The site on cob(I)yrinic acid a,c-diamide adenosyltransferase from Clostridia poses a mixed chemical problem: aromatic and aliphatic side chains lie among charged residues and loop backbone, so a binder must cover nonpolar surface without leaving buried polar groups unpaired. All structures and binding effects here come from computational modelling of the interface, not from measurement.

Target sequence: MQRSFVQIYTGDGKGKTTAAFGLALRAAGRGKAVKIVQFMKGTDSGEAIAARGVGNIEVLRATECKKFFFDMSGKEKAKMRREALRVLPVIESWLDGADVIILDEALPAVSCGILDTEEILGIIKKRGKTEIVLTGRDAPKEILEEADLITEMKEIRHYYKQGVKAREGIEY

Starting 68-residue minibinder: QSEKERLRKEFRKKEKALKKKYRKELKEIEEDGEYTEAREAFLLNDSNMEYFGLMGKLRRGLKEIENQ

The predicted pose of the binder on its target:
Amino acid sequence: MQRSFVQIYTGDGKGKTTAAFGLALRAAGRGKAVKIVQFMKGTDSGEAIAARGVGNIEVLRATECKKFFFDMSGKEKAKMRREALRVLPVIESWLDGADVIILDEALPAVSCGILDTEEILGIIKKRGKTEIVLTGRDAPKEILEEADLITEMKEIRHYYKQGVKAREGIEY
Amino acid sequence: QSEKERLRKEFRKKEKALKKKYRKELKEIEEDGEYTEAREAFLLNDSNMEYFGLMGKLRRGLKEIENQ
Repeated sequence: MQRSFVQIYTGDGKGKTTAAFGLALRAAGRGKAVKIVQFMKGTDSGEAIAARGVGNIEVLRATECKKFFFDMSGKEKAKMRREALRVLPVIESWLDGADVIILDEALPAVSCGILDTEEILGIIKKRGKTEIVLTGRDAPKEILEEADLITEMKEIRHYYKQGVKAREGIEY
Repeated sequence: QSEKERLRKEFRKKEKALKKKYRKELKEIEEDGEYTEAREAFLLNDSNMEYFGLMGKLRRGLKEIENQ
């Protein structure tokens, strides 16, 4: 009850964000306060839409991404960095009140430079009783070393090679 | 160092292939008459996650070489 852990959902397979939202539902079903911050999302996916309808889950999209990152100018990337920086105090303000904070795609945000590793480590160090959940592939070693639970989603087989495209309600 | 140069070369190859793939897929969505903002947002996110994976692997690989 008074202990909190750091969890990471990582790997190249499908299901990282889905699993994190599943944890949010479980926690909310037991009356826990859940905060979800999503990085790099341009619109709400189906699970985010559903989660906003649950009274003790809050979903915040921290940064928007409306074009390929590789086509962004340095000015556009700097804007995303400023958006991310403005969200950090909000996350920190939740640490004493929230039971679970999920930082969805925070690890890719570090990989692309809109968050720094030290900023995530700072949240982890300040977490107190709040469970911290991070999602995304290719977590930096320093963040992996702080995790108490790491779950890897491994892609064994995918129907993309059969020409199946992303479907509303299934992939998004 | 030659190992660092190898890692950067591999990154540039994969980056080029990734850009070509996703630009083609975006155009296909725009041309198939079933465009939605949600379809585009998913494609952009998918592309960006793969691209960030490449960037992260390069960055970590370079750091590991520096720590040797």

The binder meets the target with two helices. Every replacement is in the binder, and each trial is built on and compared with the running best, initially the starting design.

Trial 1 makes Y22I+E37H. Y22, in helix 1, rests on target F68, while E37, in helix 2, grazes target T43. The pair is predicted to impair binding. I22 still meets F68, but binder L26 loses that contact and binder L18 moves from target F70 to F68, suggesting that helix 1 is seated less well.

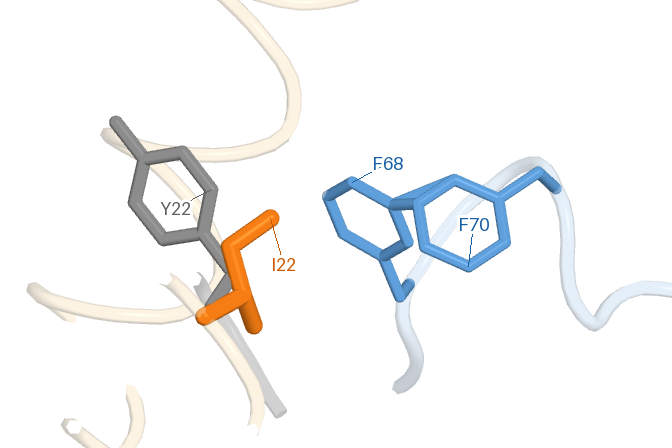
Y22I beside target F68 and F70, with the old side chain gray, the new one orange and target residues blue. Here and below, any dashes link polar atoms that lie close in one sampled model; only those that persist from model to model count as bonds in the text.

Trial 2, R60Y, replaces a helix 2 arginine that forms a salt bridge and a backbone hydrogen bond with target D138. The variant is expected to be a stronger binder and becomes the running best. Y60 lies against target S111, D138, A139 and P140 and hydrogen-bonds to the side chain and backbone of S111, while binder K57 takes over the salt bridge. The ring probably adds buried surface, anchored by its hydroxyl.

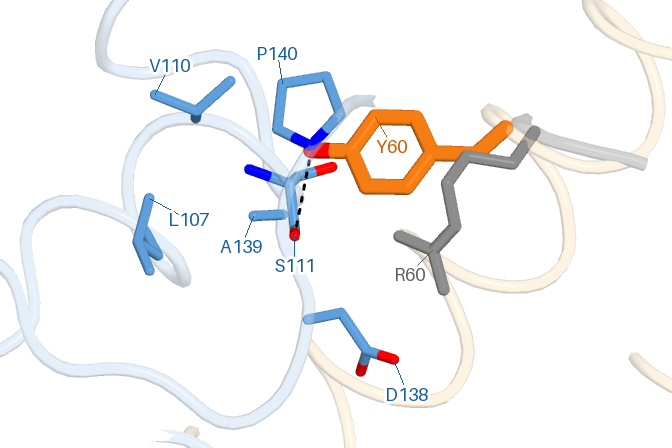
R60Y with target S111, D138, A139 and P140.

Trial 3, Y51N+Y60R, alters the helix 2 tyrosine covering target F69 and F70 and the one bonded to target S111. It is predicted to impair binding severely. No reliable pose emerges, so contacts cannot explain the result, though losing both rings is a plausible cause.

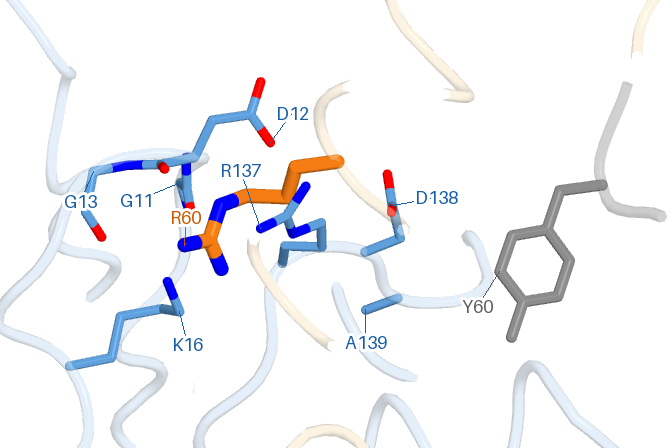
Y60R, with the variant laid onto the earlier design's pose, near target R137, D138 and A139.

In trial 4, Y22F+Y51R changes the tyrosine on target F68 and the one on target F69 and F70. A much weaker binder is expected. Both new residues keep those partners, although binder L18 loses F70. Arginine's charge may suit this aromatic patch poorly, but its effect is not isolated.

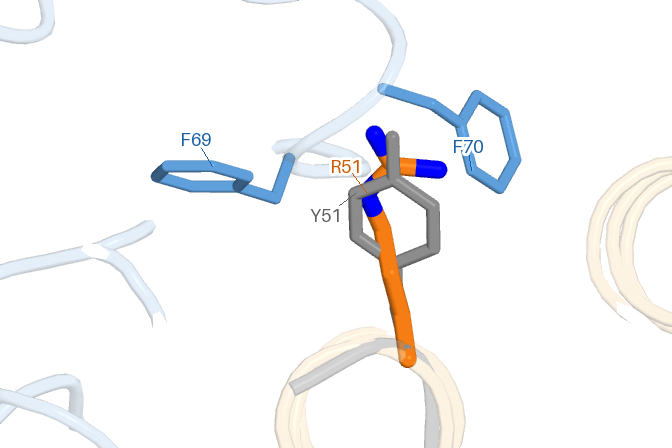
Y51R with target F69 and F70.

Trial 5 is R23Q+E37Q. R23, in helix 1, touches target F70 and pairs with target D71; E37 lies against target T43. Predicted binding is essentially unchanged, and the running best stays. Neither glutamine holds a steady contact, but binder E15 reaches F70, so rearranged packing may compensate.

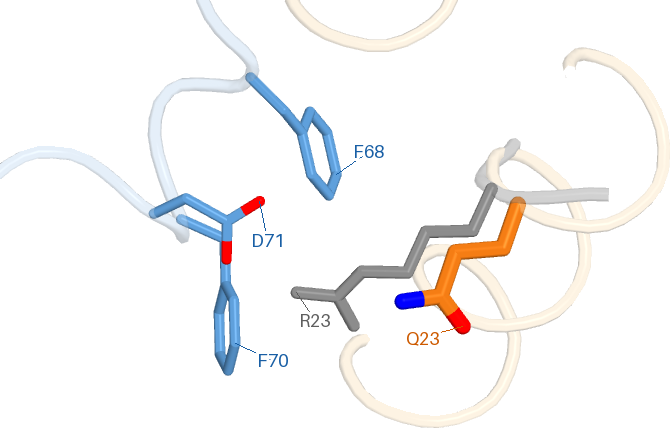
R23Q with target F68, F70 and D71.

Trial 6, Y22Q+L26V, changes two helix 1 residues that rest on target F68. The result is expected to be a weaker binder. Both still touch F68, and Q22 also reaches target F70 as binder L18 loses it. Smaller side chains, one of them polar, probably cover these rings less effectively.

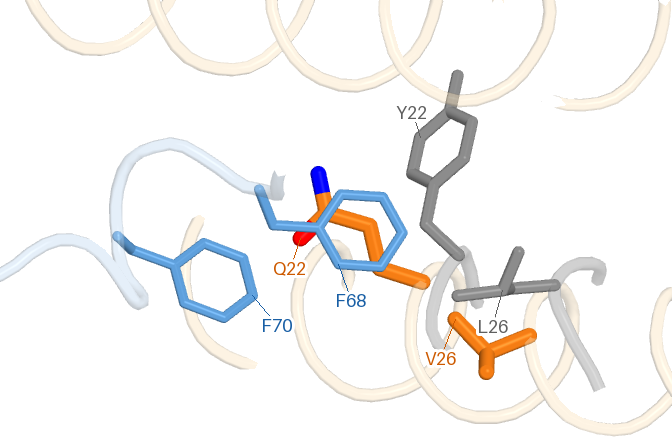
Y22Q+L26V with target F68 and F70.

Trial 7 makes Y35N+L44I. Y35, in the binder's loop, has no steady target contact, while L44, in helix 2, lies along target K66, K67 and F68. The pair is predicted to improve binding and joins R60Y in the running best. I44 keeps the same partners and N35 gains none, so contacts do not explain the improvement, and neither replacement can be credited alone.

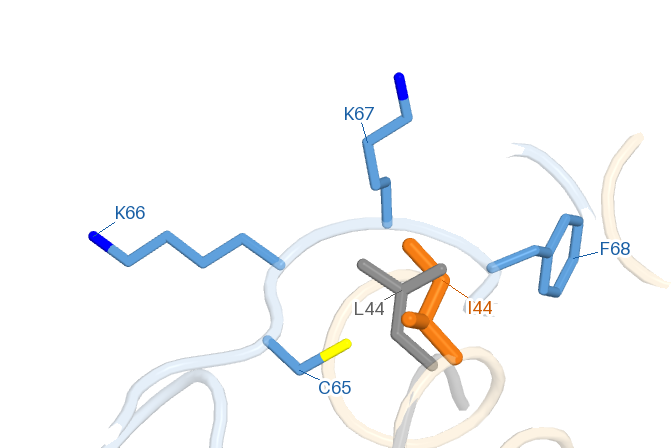
L44I with target C65, K66, K67 and F68.

Trial 8 introduces F42R+N45H in helix 2, where F42 sits against target A166, E171 and Y172 and N45 brushes target M40 and K41. Little change in binding is predicted, and the pair is not kept. R42 retains A166 and hydrogen-bonds to the E171 backbone, perhaps offsetting the lost Y172 contact; H45 remains peripheral.

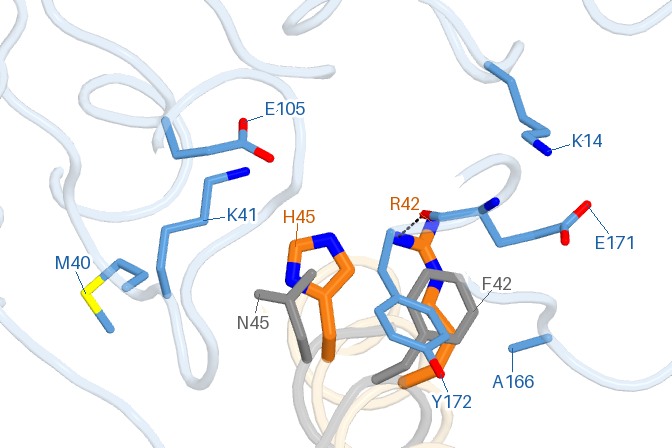
F42R+N45H with target M40, K41, A166, E171 and Y172.

Trial 9, M55I+Y60R, replaces the helix 2 methionine on target F69 and C112 and the tyrosine bonded to target S111. It is predicted to impair binding. I55 only grazes S111, and R60 reclaims target D138 from binder K57. Lost packing at both positions probably matters, consistent with trial 2 for position 60.

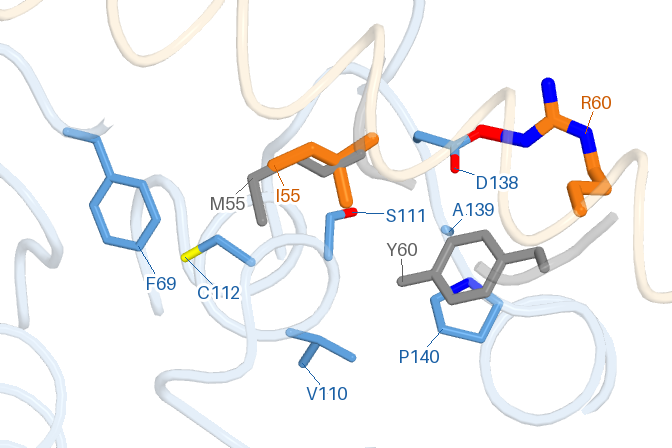
M55I+Y60R with target F69, S111, C112 and D138.

Trial 10, G53D, adds a side chain where helix 2 skims target D138. Predicted binding stays about level, so glycine remains. D53 forms a salt bridge with target R137 but sits near the negative D138, and attraction and repulsion may cancel.

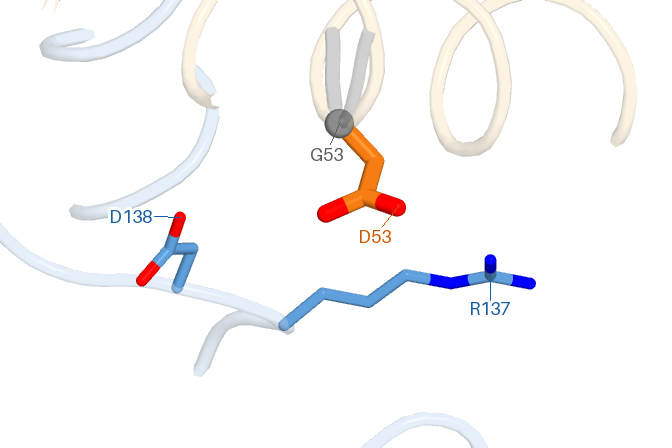
G53D with target R137 and D138.

In trial 11, E64H changes a residue near the end of helix 2 that lightly touches target K141. The variant is expected to bind about as well and is not adopted. H64 has no lasting contact, suggesting that this edge position contributes little.

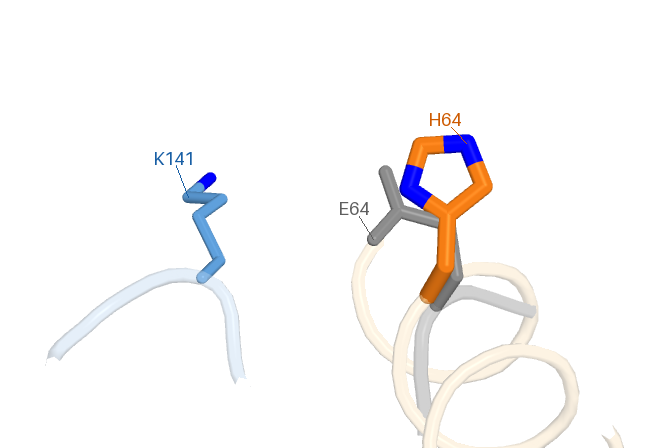
E64H with target K141.

Trial 12, E50D+E64V, replaces two helix 2 glutamates that brush target R137 and K141, respectively. Binding is predicted to be greatly impaired. D50 forms a salt bridge with R137, V64 has no steady partner, and the pose shifts. The shorter acid might pull the binder out of register, or both residues might weaken the helix.

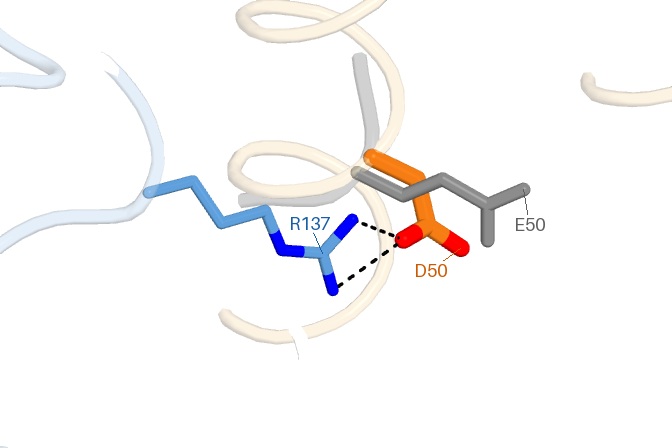
E50D with target R137.

Trial 13, E25F, replaces a helix 1 glutamate hydrogen-bonded to target Y160. No appreciable effect on binding is predicted, and the running best stands. F25 finds no stable contact, so the original bond is probably dispensable.

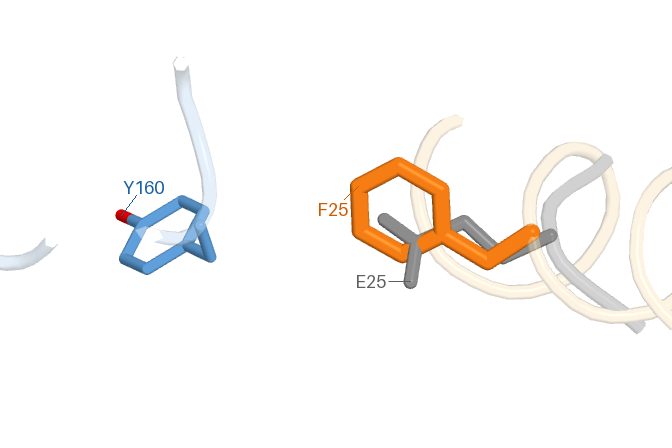
E25F with target Y160.

Trial 14, F42Y+Y51W, enlarges the aromatic on target A166, E171 and Y172 and the one on target F69 and F70. A weaker binder is expected. Both keep their partners and Y42 adds a hydrogen bond to target K14, but binder M55 loses F69. The bulkier tryptophan may crowd its neighbour, though Y42 could also be responsible.

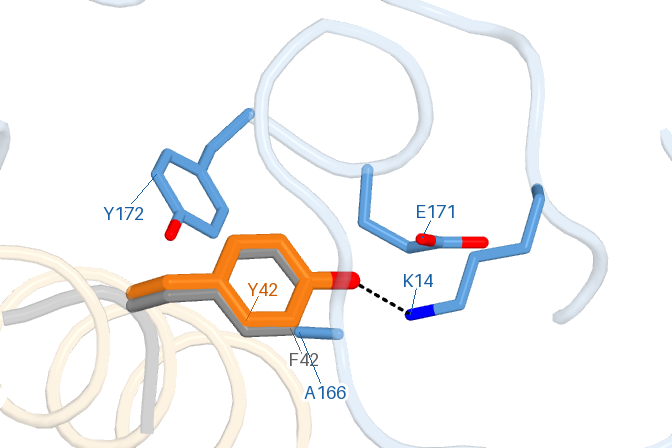
F42Y with target K14, A166, E171 and Y172.

Trial 15 makes L18Y+G56I. L18, in helix 1, contacts target F70, and G56, in helix 2, just reaches target S111. The pair is predicted to impair binding sharply. Y18 has no steady contact, and I56 presses against S111 and target D138, while binder Y60 loses its S111 hydrogen bonds and binder K57 its salt bridge. Crowding at 56 and lost packing at 18 may both contribute.

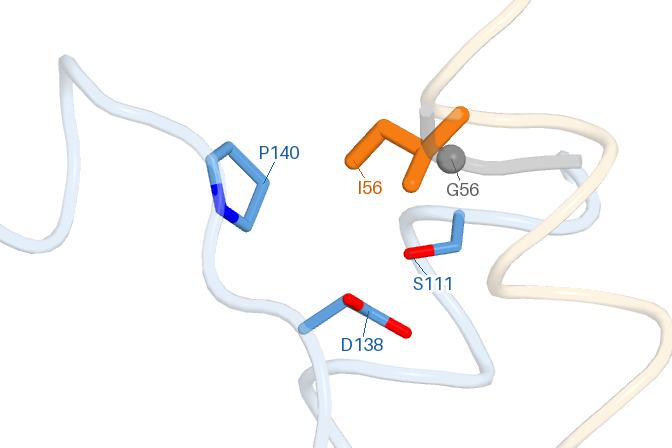
G56I with target S111, D138 and P140.

Trial 16 is M49Y+K57Y, in helix 2. M49 nestles among target M40, E105 and P108, and K57 pairs with target D138. This variant is expected to be a far weaker binder. Y49 gains hydrogen bonds to target K16 and the R137 backbone but leaves M40, and Y57 has no steady partner. The new bonds apparently cannot repay the loss of methionine's flexible fit, the salt bridge, or both.

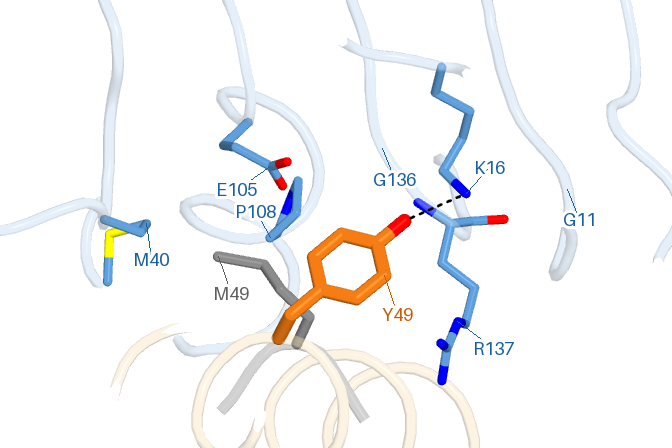
M49Y with target K16, M40, E105, P108 and R137.

Trial 17, R39H+Y60M, changes a helix 2 arginine lying against the like-charged target K165 and the tyrosine spanning target S111 and P140. It is predicted to impair binding. H39 meets target Y172, but M60 only skims target D138 and binder K57 loses its salt bridge. Losing the tyrosine's contacts likely outweighs any relief of repulsion.

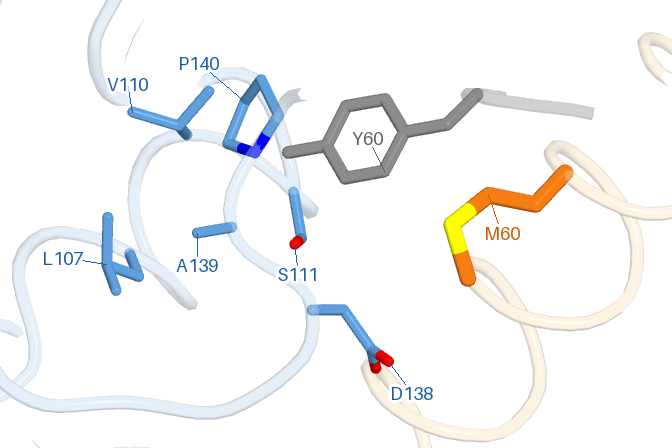
Y60M with target S111, D138, A139 and P140.

The overall best design, from trial 7, carries Y35N+L44I+R60Y. Its interface is modelled with confidence, and it is expected to be a much stronger binder than the start.

Final sequence: QSEKERLRKEFRKKEKALKKKYRKELKEIEEDGENTEAREAFLINDSNMEYFGLMGKLRYGLKEIENQ

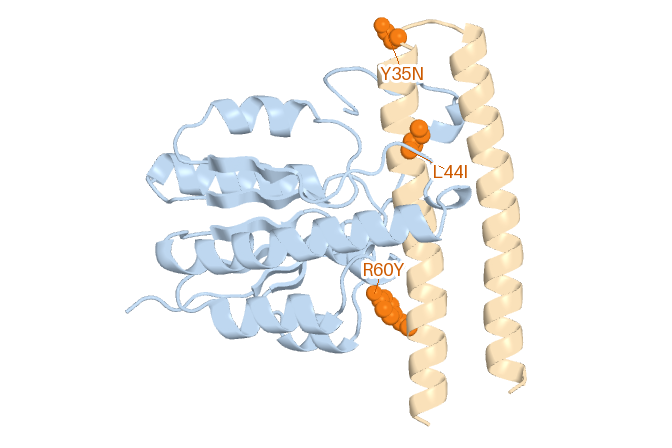
The final complex, with the target pale blue, the binder pale orange and the side chains of Y35N+L44I+R60Y as orange spheres.

The predictions favor a binder that covers target F68, F69 and F70 with aromatic and aliphatic side chains: L18, Y22, L26, I44, Y51, F52 and M55, with I44 tested only alongside loop N35. Nearby, binder N48 hydrogen-bonds to the target backbone, and flexible M49 fits against target M40 and P108. The clearest single preference is tyrosine at binder position 60, which combines ring packing with hydrogen bonds to target S111, accompanied by a small residue at 56 and a lysine at 57 facing target D138.

Binder positions 25, 53 and 64 tolerate the single replacements tried, without predicted gain. On the evidence of paired replacements, the predictions disfavor giving up the tyrosines at 22, 51 and 60, adding bulk at 49 or 56, and accepting a new hydrogen bond or salt bridge at the cost of the existing packing or pose.